Side-chain choices in a minibinder against a TNase-like domain

A protein surface that mixes hydrophobic patches, charged side chains and exposed backbone sets a binder several tasks at once. The binder must cover the nonpolar groups while offering partners to the polar groups from which it displaces water. The target here, a TNase-like domain-containing protein from Alphaproteobacteria, presented such a surface across a helical face and a neighboring strand.

Target sequence: MICAAGFAGNLMSGADHVSGGDKESIPGPIAASVVEVTDGDTLVVRAYIWLDHEVETRVRLDGIDTPELKGGCEKEKRLARLSRDFVISWVKDRKIVLTDIKYDKYARRVIARVKTPAGEDLGQALIAAANARPYAGGKRQPWC

Starting minibinder, 64 residues: SEAELDASEAALRMDEAPSYRQILRRYERAAAELRRDGSPDAREDLRMVERLIRMLRRLIAAEQ

Predicted structure:
């Protein structure tokens, strides 16, 4: 498959040249390392953007919802710890990439997908393990 | 125990994270407790804990 060559528009649309919403939406991949796991759908990463420049930013995993550590019932709290520990284990000692990166100015964080360089998606791994649910916005389904 | 699980609820910096083997041991103990409980909620939690255990074992094996 010659998607990269046949999509020479990647280069023509250039990550930095896609203006207007460029700072709000970046396809990636951007290399990063995980600094902290806050909970099952929120991490702090160090992103390697250009010429040894690094940016530390909060990342919300796109398209999923996980239980909250301060949830309304003990079941939700237990599930939240499982989801967080799954993420810790999944990202530990490895490099990741961020893709499909969007800025959420109200929460002052980015929303992105987190993948291995080989293309394994953390959000999809969480769903497959029943530690997360698909989520496209709107009302969250209860965890109790 | 619940107290040990509660003590781990804060955000975790990755340079202070436990090893795969330490996480595995913690969840193997949790799985044993859930099996003894046997309630419907414990059975549901156990299925998720077992998935994490399987992932950790694969990660440990891949280091070999």
């Amino acid at each position: 498959m010659i998607c990269a060559a046949g999509f020479a528009g990647n280069l023509m649309s250039g990550a930095d040249h896609v203006s207007g919403g460029d700072k709000e939406s970046i396809p990636g991949p951007i290399a990063a390392s995980v600094v902290e796991v806050t909970d099952g759908d929120t991490l702090v990463v160090r992103a390697y953007i250009w010429l040894d420049h690094e940016v530390e930013t909060r990342v919300r995993l796109d398209g999923i919802d996980t239980p909250e550590l301060k949830g309304g019932c003990e079941k939700e709290k237990r599930l939240a710890r499982l989801s967080r520990d799954f993420v810790i284990s999944w990202v530990k000692d490895r490099k990741i990439v961020l893709t499909d990166i969007k800025y959420d100015k109200y929460a002052r964080r980015v929303i992105a997908r987190v993948k291995t360089p080989a293309g394994e998606d953390l959000g999809q791994a969480l769903i497959a393990a029943a530690n997360a649910r698909p989520y496209a916005g709107g009302k969250r389904q209860p965890w109790c | 125990s619940e107290a040990e699980l509660d003590a781990s609820e804060a955000a975790l910096r990755m340079d202070e994270a436990p090893s795969y083997r330490q996480i595995l041991r913690r969840y193997e103990r949790a799985a044993a407790e859930l099996r003894r409980d046997g309630s419907p909620d414990a059975r549901e939690d156990l299925r998720m804990v077992e998935r994490l255990i399987r992932m950790l074992r694969r990660l440990i094996a891949a280091e070999q």

All structures and outcomes below were predicted, and none was tested by experiment. In the starting model, a binder loop ran along the target strand at V35 and V37, while the binder's second and third helices lay against the target helix bearing L82, F86 and S89. Each variant was made from the best design so far, called the working design, and compared with it. All mutations were in the binder.

1. Y27V replaced a tyrosine in the second helix that rested against target L82 and D85 and hydrogen-bonded to D85. The variant underperformed in silico, and no reliable binding arrangement was found for it. Valine is short, lacks a hydroxyl and is a modest helix former, so it probably could not fill the tyrosine's role.

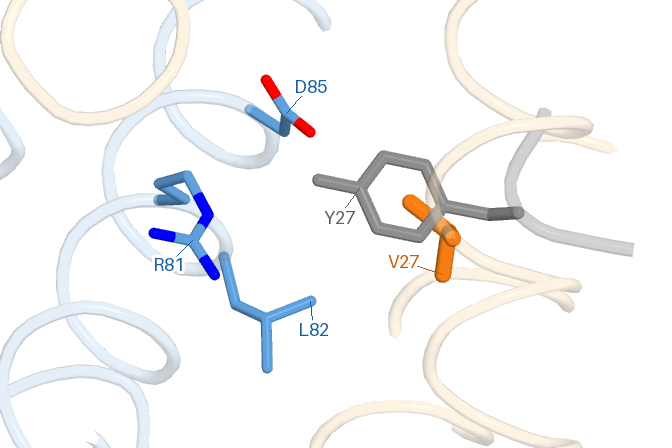
Y27V beside target R81, L82 and D85, with the old side chain in gray, the new one in orange and target residues in blue. Throughout, dashed lines are the polar contacts of just the one model drawn; some don't hold up in repeat predictions, and the text doesn't count them.

2. S8M changed a serine in the first helix that was linked to target R84 by a backbone hydrogen bond. The mutation was expected to hurt greatly, and the complex could not be modelled with confidence. Methionine has the same backbone, which suggests that the trouble lay in its bulk or in the loss of the serine hydroxyl.

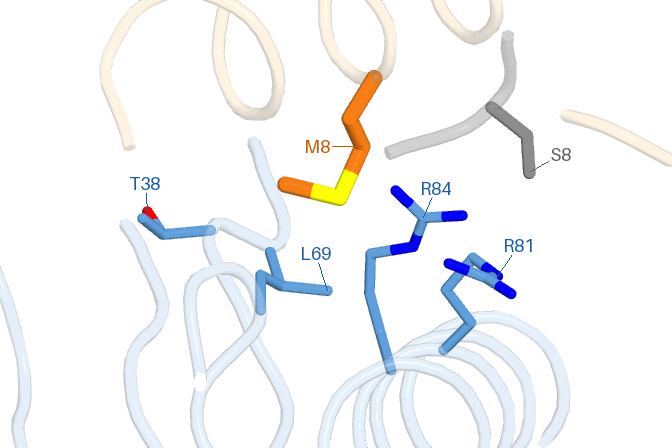
S8M laid onto the working design's pose, near target T38, L69, R81 and R84.

3. L5G/V49L altered a first-helix leucine that grazed target R81 and a third-helix valine that lay against target L82. The pair underperformed badly in silico, leaving the binder's placement uncertain. Glycine may have loosened the first helix, or leucine may have crowded L82; the two effects were not separated.

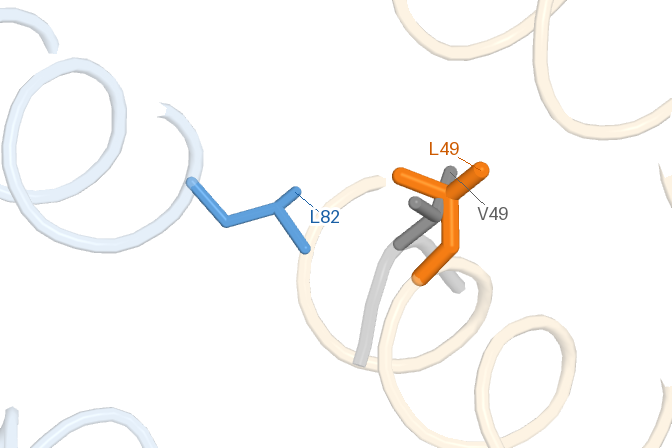
V49L superimposed on the working design's pose, beside target L82.

4. R13F put an aromatic ring in the binder loop, where arginine had made only glancing contact with target V35 and E36. This was expected to hurt severely, and no dependable pose emerged. Such light contacts did not explain so large an effect, although a positive charge near the acidic E36 may have mattered.

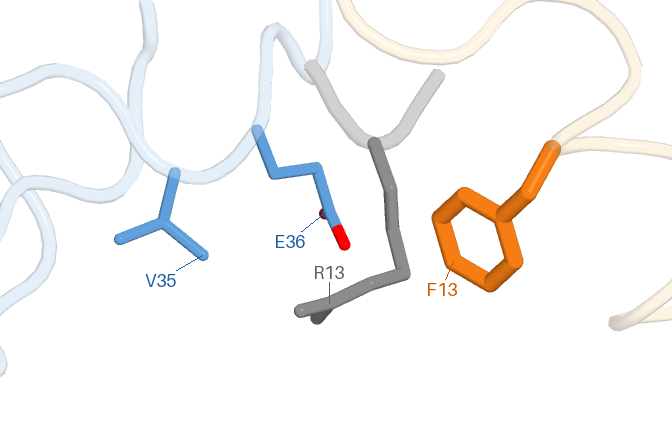
R13F laid onto the working design's pose, with target V35 and E36.

5. E9Y/M14Y/E44W/R51Y introduced aromatic residues across the interface. Binder M14 had nestled among target V34, V35, I88, V91 and K92, its backbone bonded to that of V35. Binder E9 had brushed target L69, E44 had formed a salt bridge with target K75, and R51 had rested on target A129. In silico the variant underperformed by a wide margin and had no convincing pose. A rigid ring may have fitted poorly where flexible methionine had sat, but any of the mutations could have contributed.

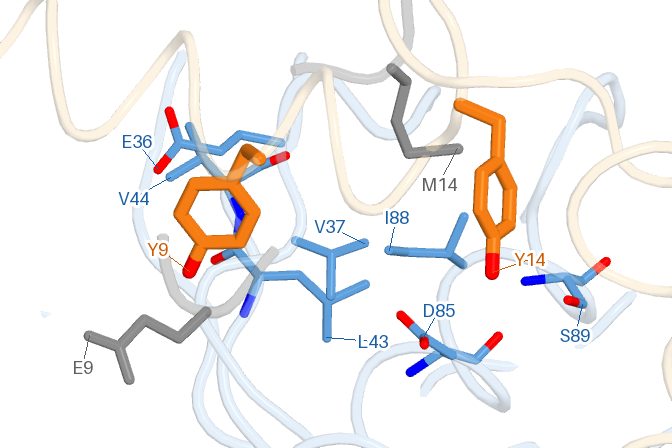
M14Y and E9Y overlaid on the working design's pose, with target residues including E36, V37, D85 and I88.

6. Y20R replaced a second-helix tyrosine that lay against target S89 and K92 and hydrogen-bonded to the K92 backbone. The variant far outperformed the start in silico and became the working design. Arginine kept the K92 contacts and also bonded to the backbone of S89. Its guanidinium group suits the carbonyl oxygens exposed at the end of a helix, a benefit that apparently outweighed the like charge of nearby target R94.

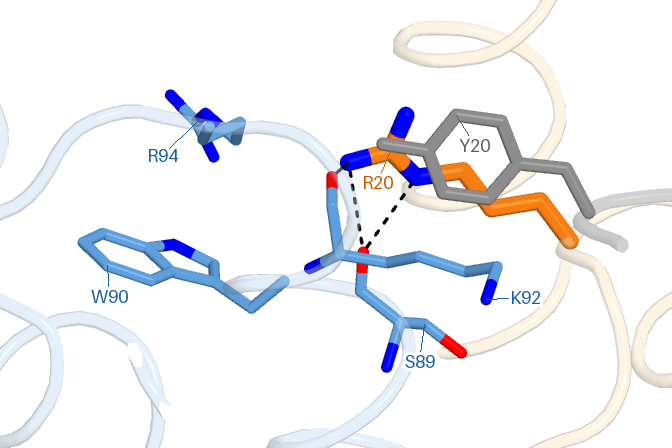
Y20R with target S89, W90, K92 and R94.

7. S19R/R51K changed a loop serine at the fringe of target K92 and the third-helix arginine on target A129. Together the mutations were expected to hurt greatly, and the binder could not be placed reliably. The added arginine may have repelled K92, or lysine may have been a poor substitute for the broad guanidinium group at position 51.

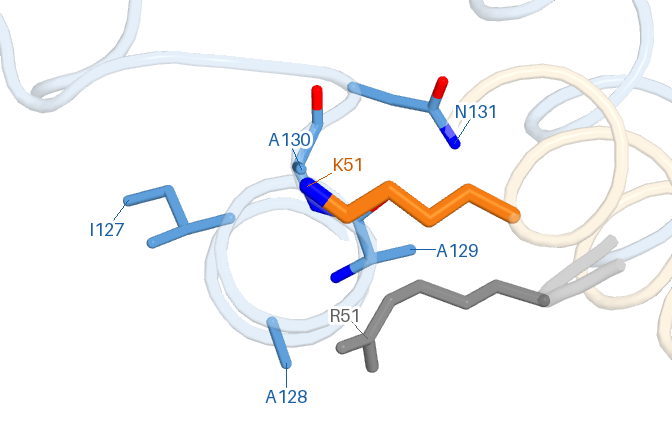
R51K laid onto the working design's pose, beside target I127 through N131.

8. L12F/M14T/E16Y/I23S reworked the loop and second helix. Binder L12 and M14 had paired with the backbone of target V37 and V35, respectively, and both had leaned on target I88. Binder E16 had no steady partner, and I23 had skimmed target D85, I88 and S89. The variant underperformed heavily in silico, with no trustworthy pose. Disturbed packing along the strand was a plausible cause, though no mutation was isolated.

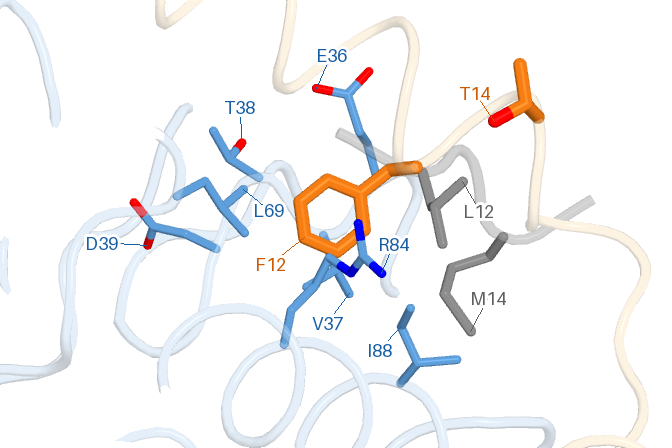
L12F and M14T overlaid on the working design's pose, with target residues including E36, V37, R84 and I88.

9. I23N/M48L/R51M/L56S changed the lightly engaged I23 and part of the third helix. There M48 had covered target L79, L82 and N131, R51 had met target A129, and L56 had met target S89. The combination was expected to hurt badly, and its binding geometry was unresolved. Exchanging isoleucine and leucine for small polar residues may have weakened both the interface and the binder's own fold.

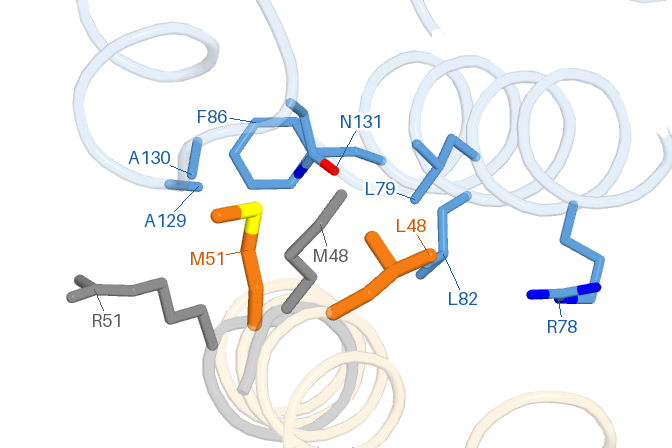
M48L and R51M laid onto the working design's pose, with target residues including L79, L82, A129 and N131.

10. R51F/M55Y placed rings on the third helix, where R51 had touched target A129 and M55 had lain across target F86, S89 and W90. This variant underperformed in silico. Phenylalanine reached target F86, A128 and A129, while tyrosine met F86 and W90 and hydrogen-bonded to the latter. Elsewhere, binder I23 gained packing against target I88, but R20 lost its packing against target K92. The new contacts looked favorable and did not explain the result; the rings may have shifted the binder's seating.

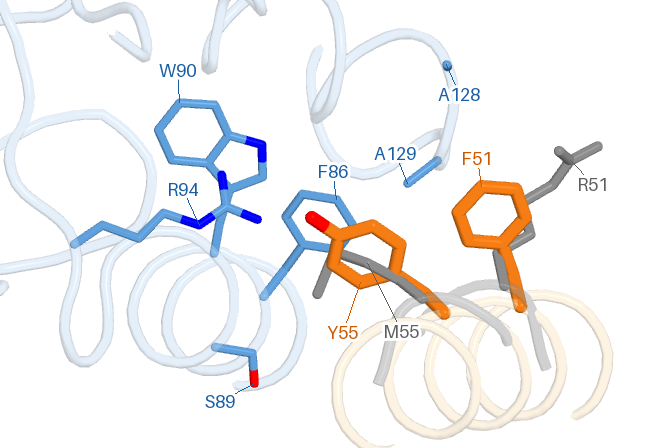
M55Y and R51F with target F86, S89, W90, R94, A128 and A129.

11. I23F/D45E enlarged the isoleucine that skimmed target D85, I88 and S89 and lengthened a third-helix aspartate salt-bridged to target R78. The pair was expected to help and was carried forward. Phenylalanine settled against D85 and I88, and glutamate kept the salt bridge while lying along target R78 and L79, although binder L56 lost its packing on S89. Longer reach probably improved the fit, but neither mutation could be credited alone.

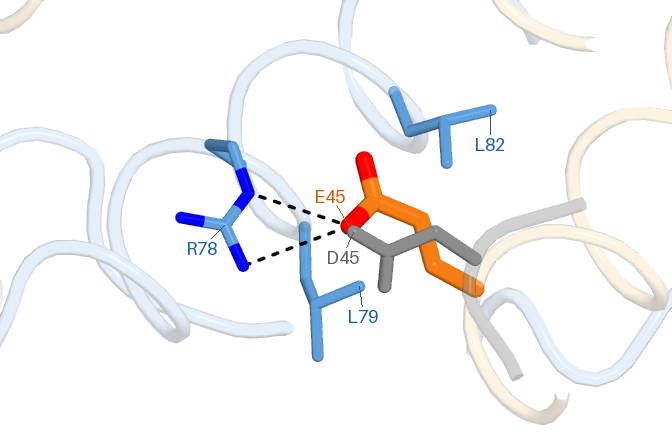
D45E with target R78, L79 and L82.

12. E9G removed a first-helix side chain that, in the new working design, only grazed target K70. The variant performed about equally in silico and was not kept. Glycine made a similarly faint contact with target L69, suggesting that the glutamate contributed little in this setting.

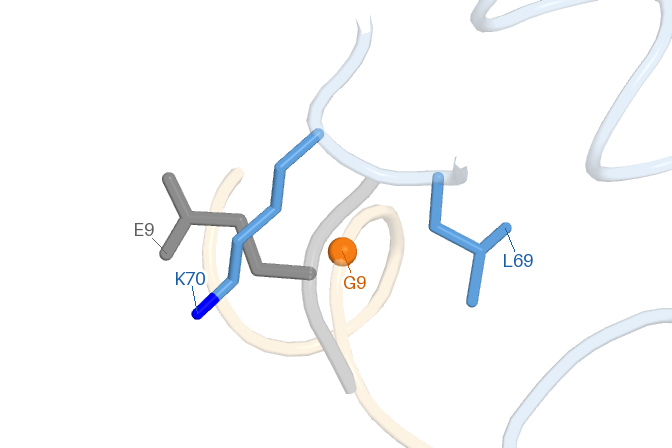
E9G with target L69 and K70.

13. L12Y replaced the loop leucine that paired with the backbone of target V37 and rested on target R84 and I88. It was expected neither to help nor to hurt, so the working design stood. Tyrosine reproduced all of these contacts, and apparently either large side chain could cover the patch.

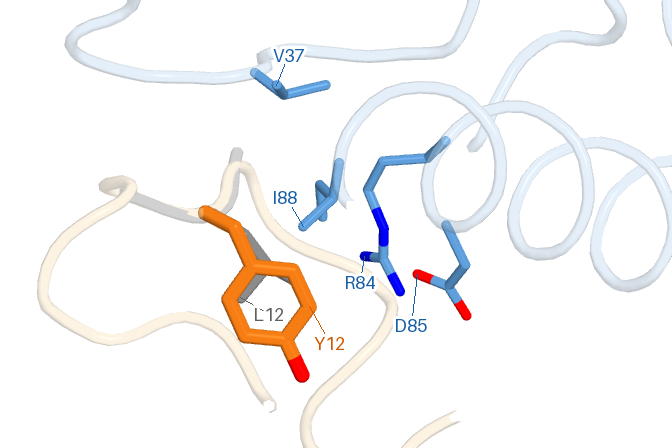
L12Y with target V37, R84, D85 and I88.

14. L12S/M55R shortened that same leucine and put a charge in place of the methionine lying on target F86 and W90. In silico, the pair underperformed the working design. Serine kept the backbone pairing and added a hydrogen bond to target V37, but no longer covered R84 or I88. Arginine still lay on the aromatic rings, with its charge close to target R94. Binder A11, R20 and R51 also lost contacts with target E36, S89 and A128, respectively. Lost packing, repulsion or both may have been responsible.

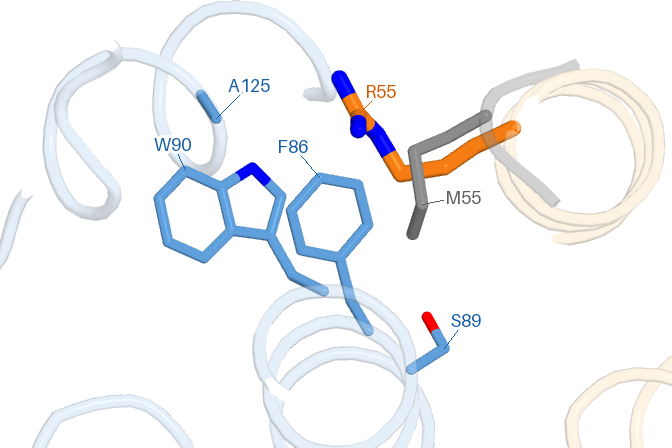
M55R with target F86, S89, W90 and A125.

15. L12N/R13P/Y27E/D41Q altered loop residues beside the target strand, the tyrosine on target L82 and D85, and a third-helix aspartate salt-bridged to target K75. The set was expected to hurt severely and gave no credible pose. Several causes were possible: proline restricts the loop backbone, glutamate at position 27 would face the acidic D85, and glutamine cannot form a salt bridge.

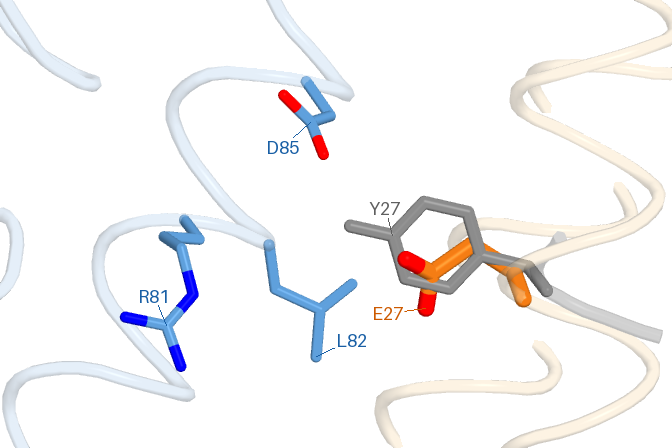
Y27E superimposed on the working design's pose, near target R81, L82 and D85.

16. A10G/L12Y/F23I/L52G changed the loop and the second and third helices. Binder A10 had made a backbone hydrogen bond to target R84, and L12 had covered target R84 and I88. Binder F23 had met target D85 and I88, and L52 had met target L82 and F86. The variant outperformed the working design in silico and replaced it. G10, Y12 and I23 kept their predecessors' contacts, whereas G52 only brushed target A129. Binder Y27 left target D85 to hydrogen-bond with N131 and the L82 backbone, binder M48 lost contact with L82, and binder R26 approached the like charge of target R84. The space opened at position 52 may have let Y27 settle differently. L12Y alone had been neutral, so the gain probably came from the other mutations or from the combination.

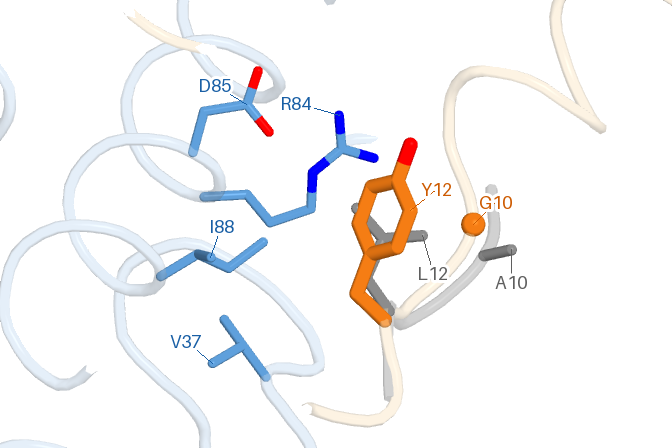
L12Y and A10G with target V37, R84, D85 and I88.

Variant 16 was the best design overall and far outperformed the start in silico, with a confidently predicted interface. It carried A10G/L12Y/Y20R/D45E/L52G, position 23 having returned to isoleucine.

Final sequence: SEAELDASEGAYRMDEAPSRRQILRRYERAAAELRRDGSPDAREELRMVERGIRMLRRLIAAEQ

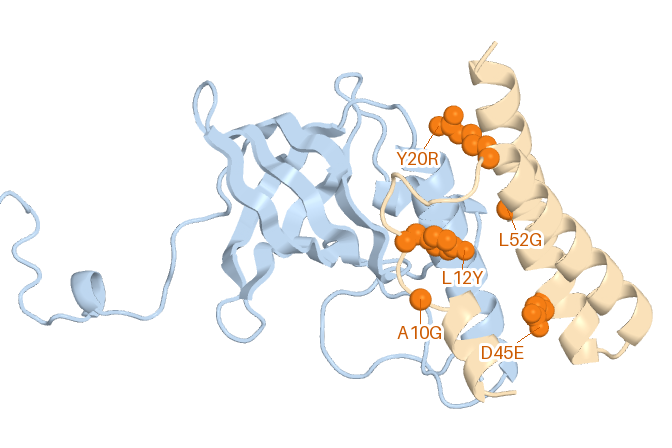
The final complex, with the target in pale blue, the binder in pale orange and side chains that differ from the start as orange spheres.

For this target, the predictions favored a binder loop whose backbone paired with target V35 and V37, with methionine at position 14 and leucine or tyrosine at 12 covering target I88. The clearest single gain came from arginine at 20, which bonded to the backbone of target S89 and K92. The better models also had isoleucine or phenylalanine at 23, tyrosine at 27 against target L82, and glutamate at 45 paired with target R78. Along the third helix they kept methionines at 48 and 55 over target L79 and F86, and arginine at 51 beside target A129. Glycine was accommodated at 10 and 52, though tested only in combination.

The predictions disfavored methionine at 8, phenylalanine at 13 and valine at 27, each tested alone. Less certainly, because the mutations came in groups, they argued against small polar residues at 12 and 23, rings or a positive charge at 55, and replacement of binder M14 or R51.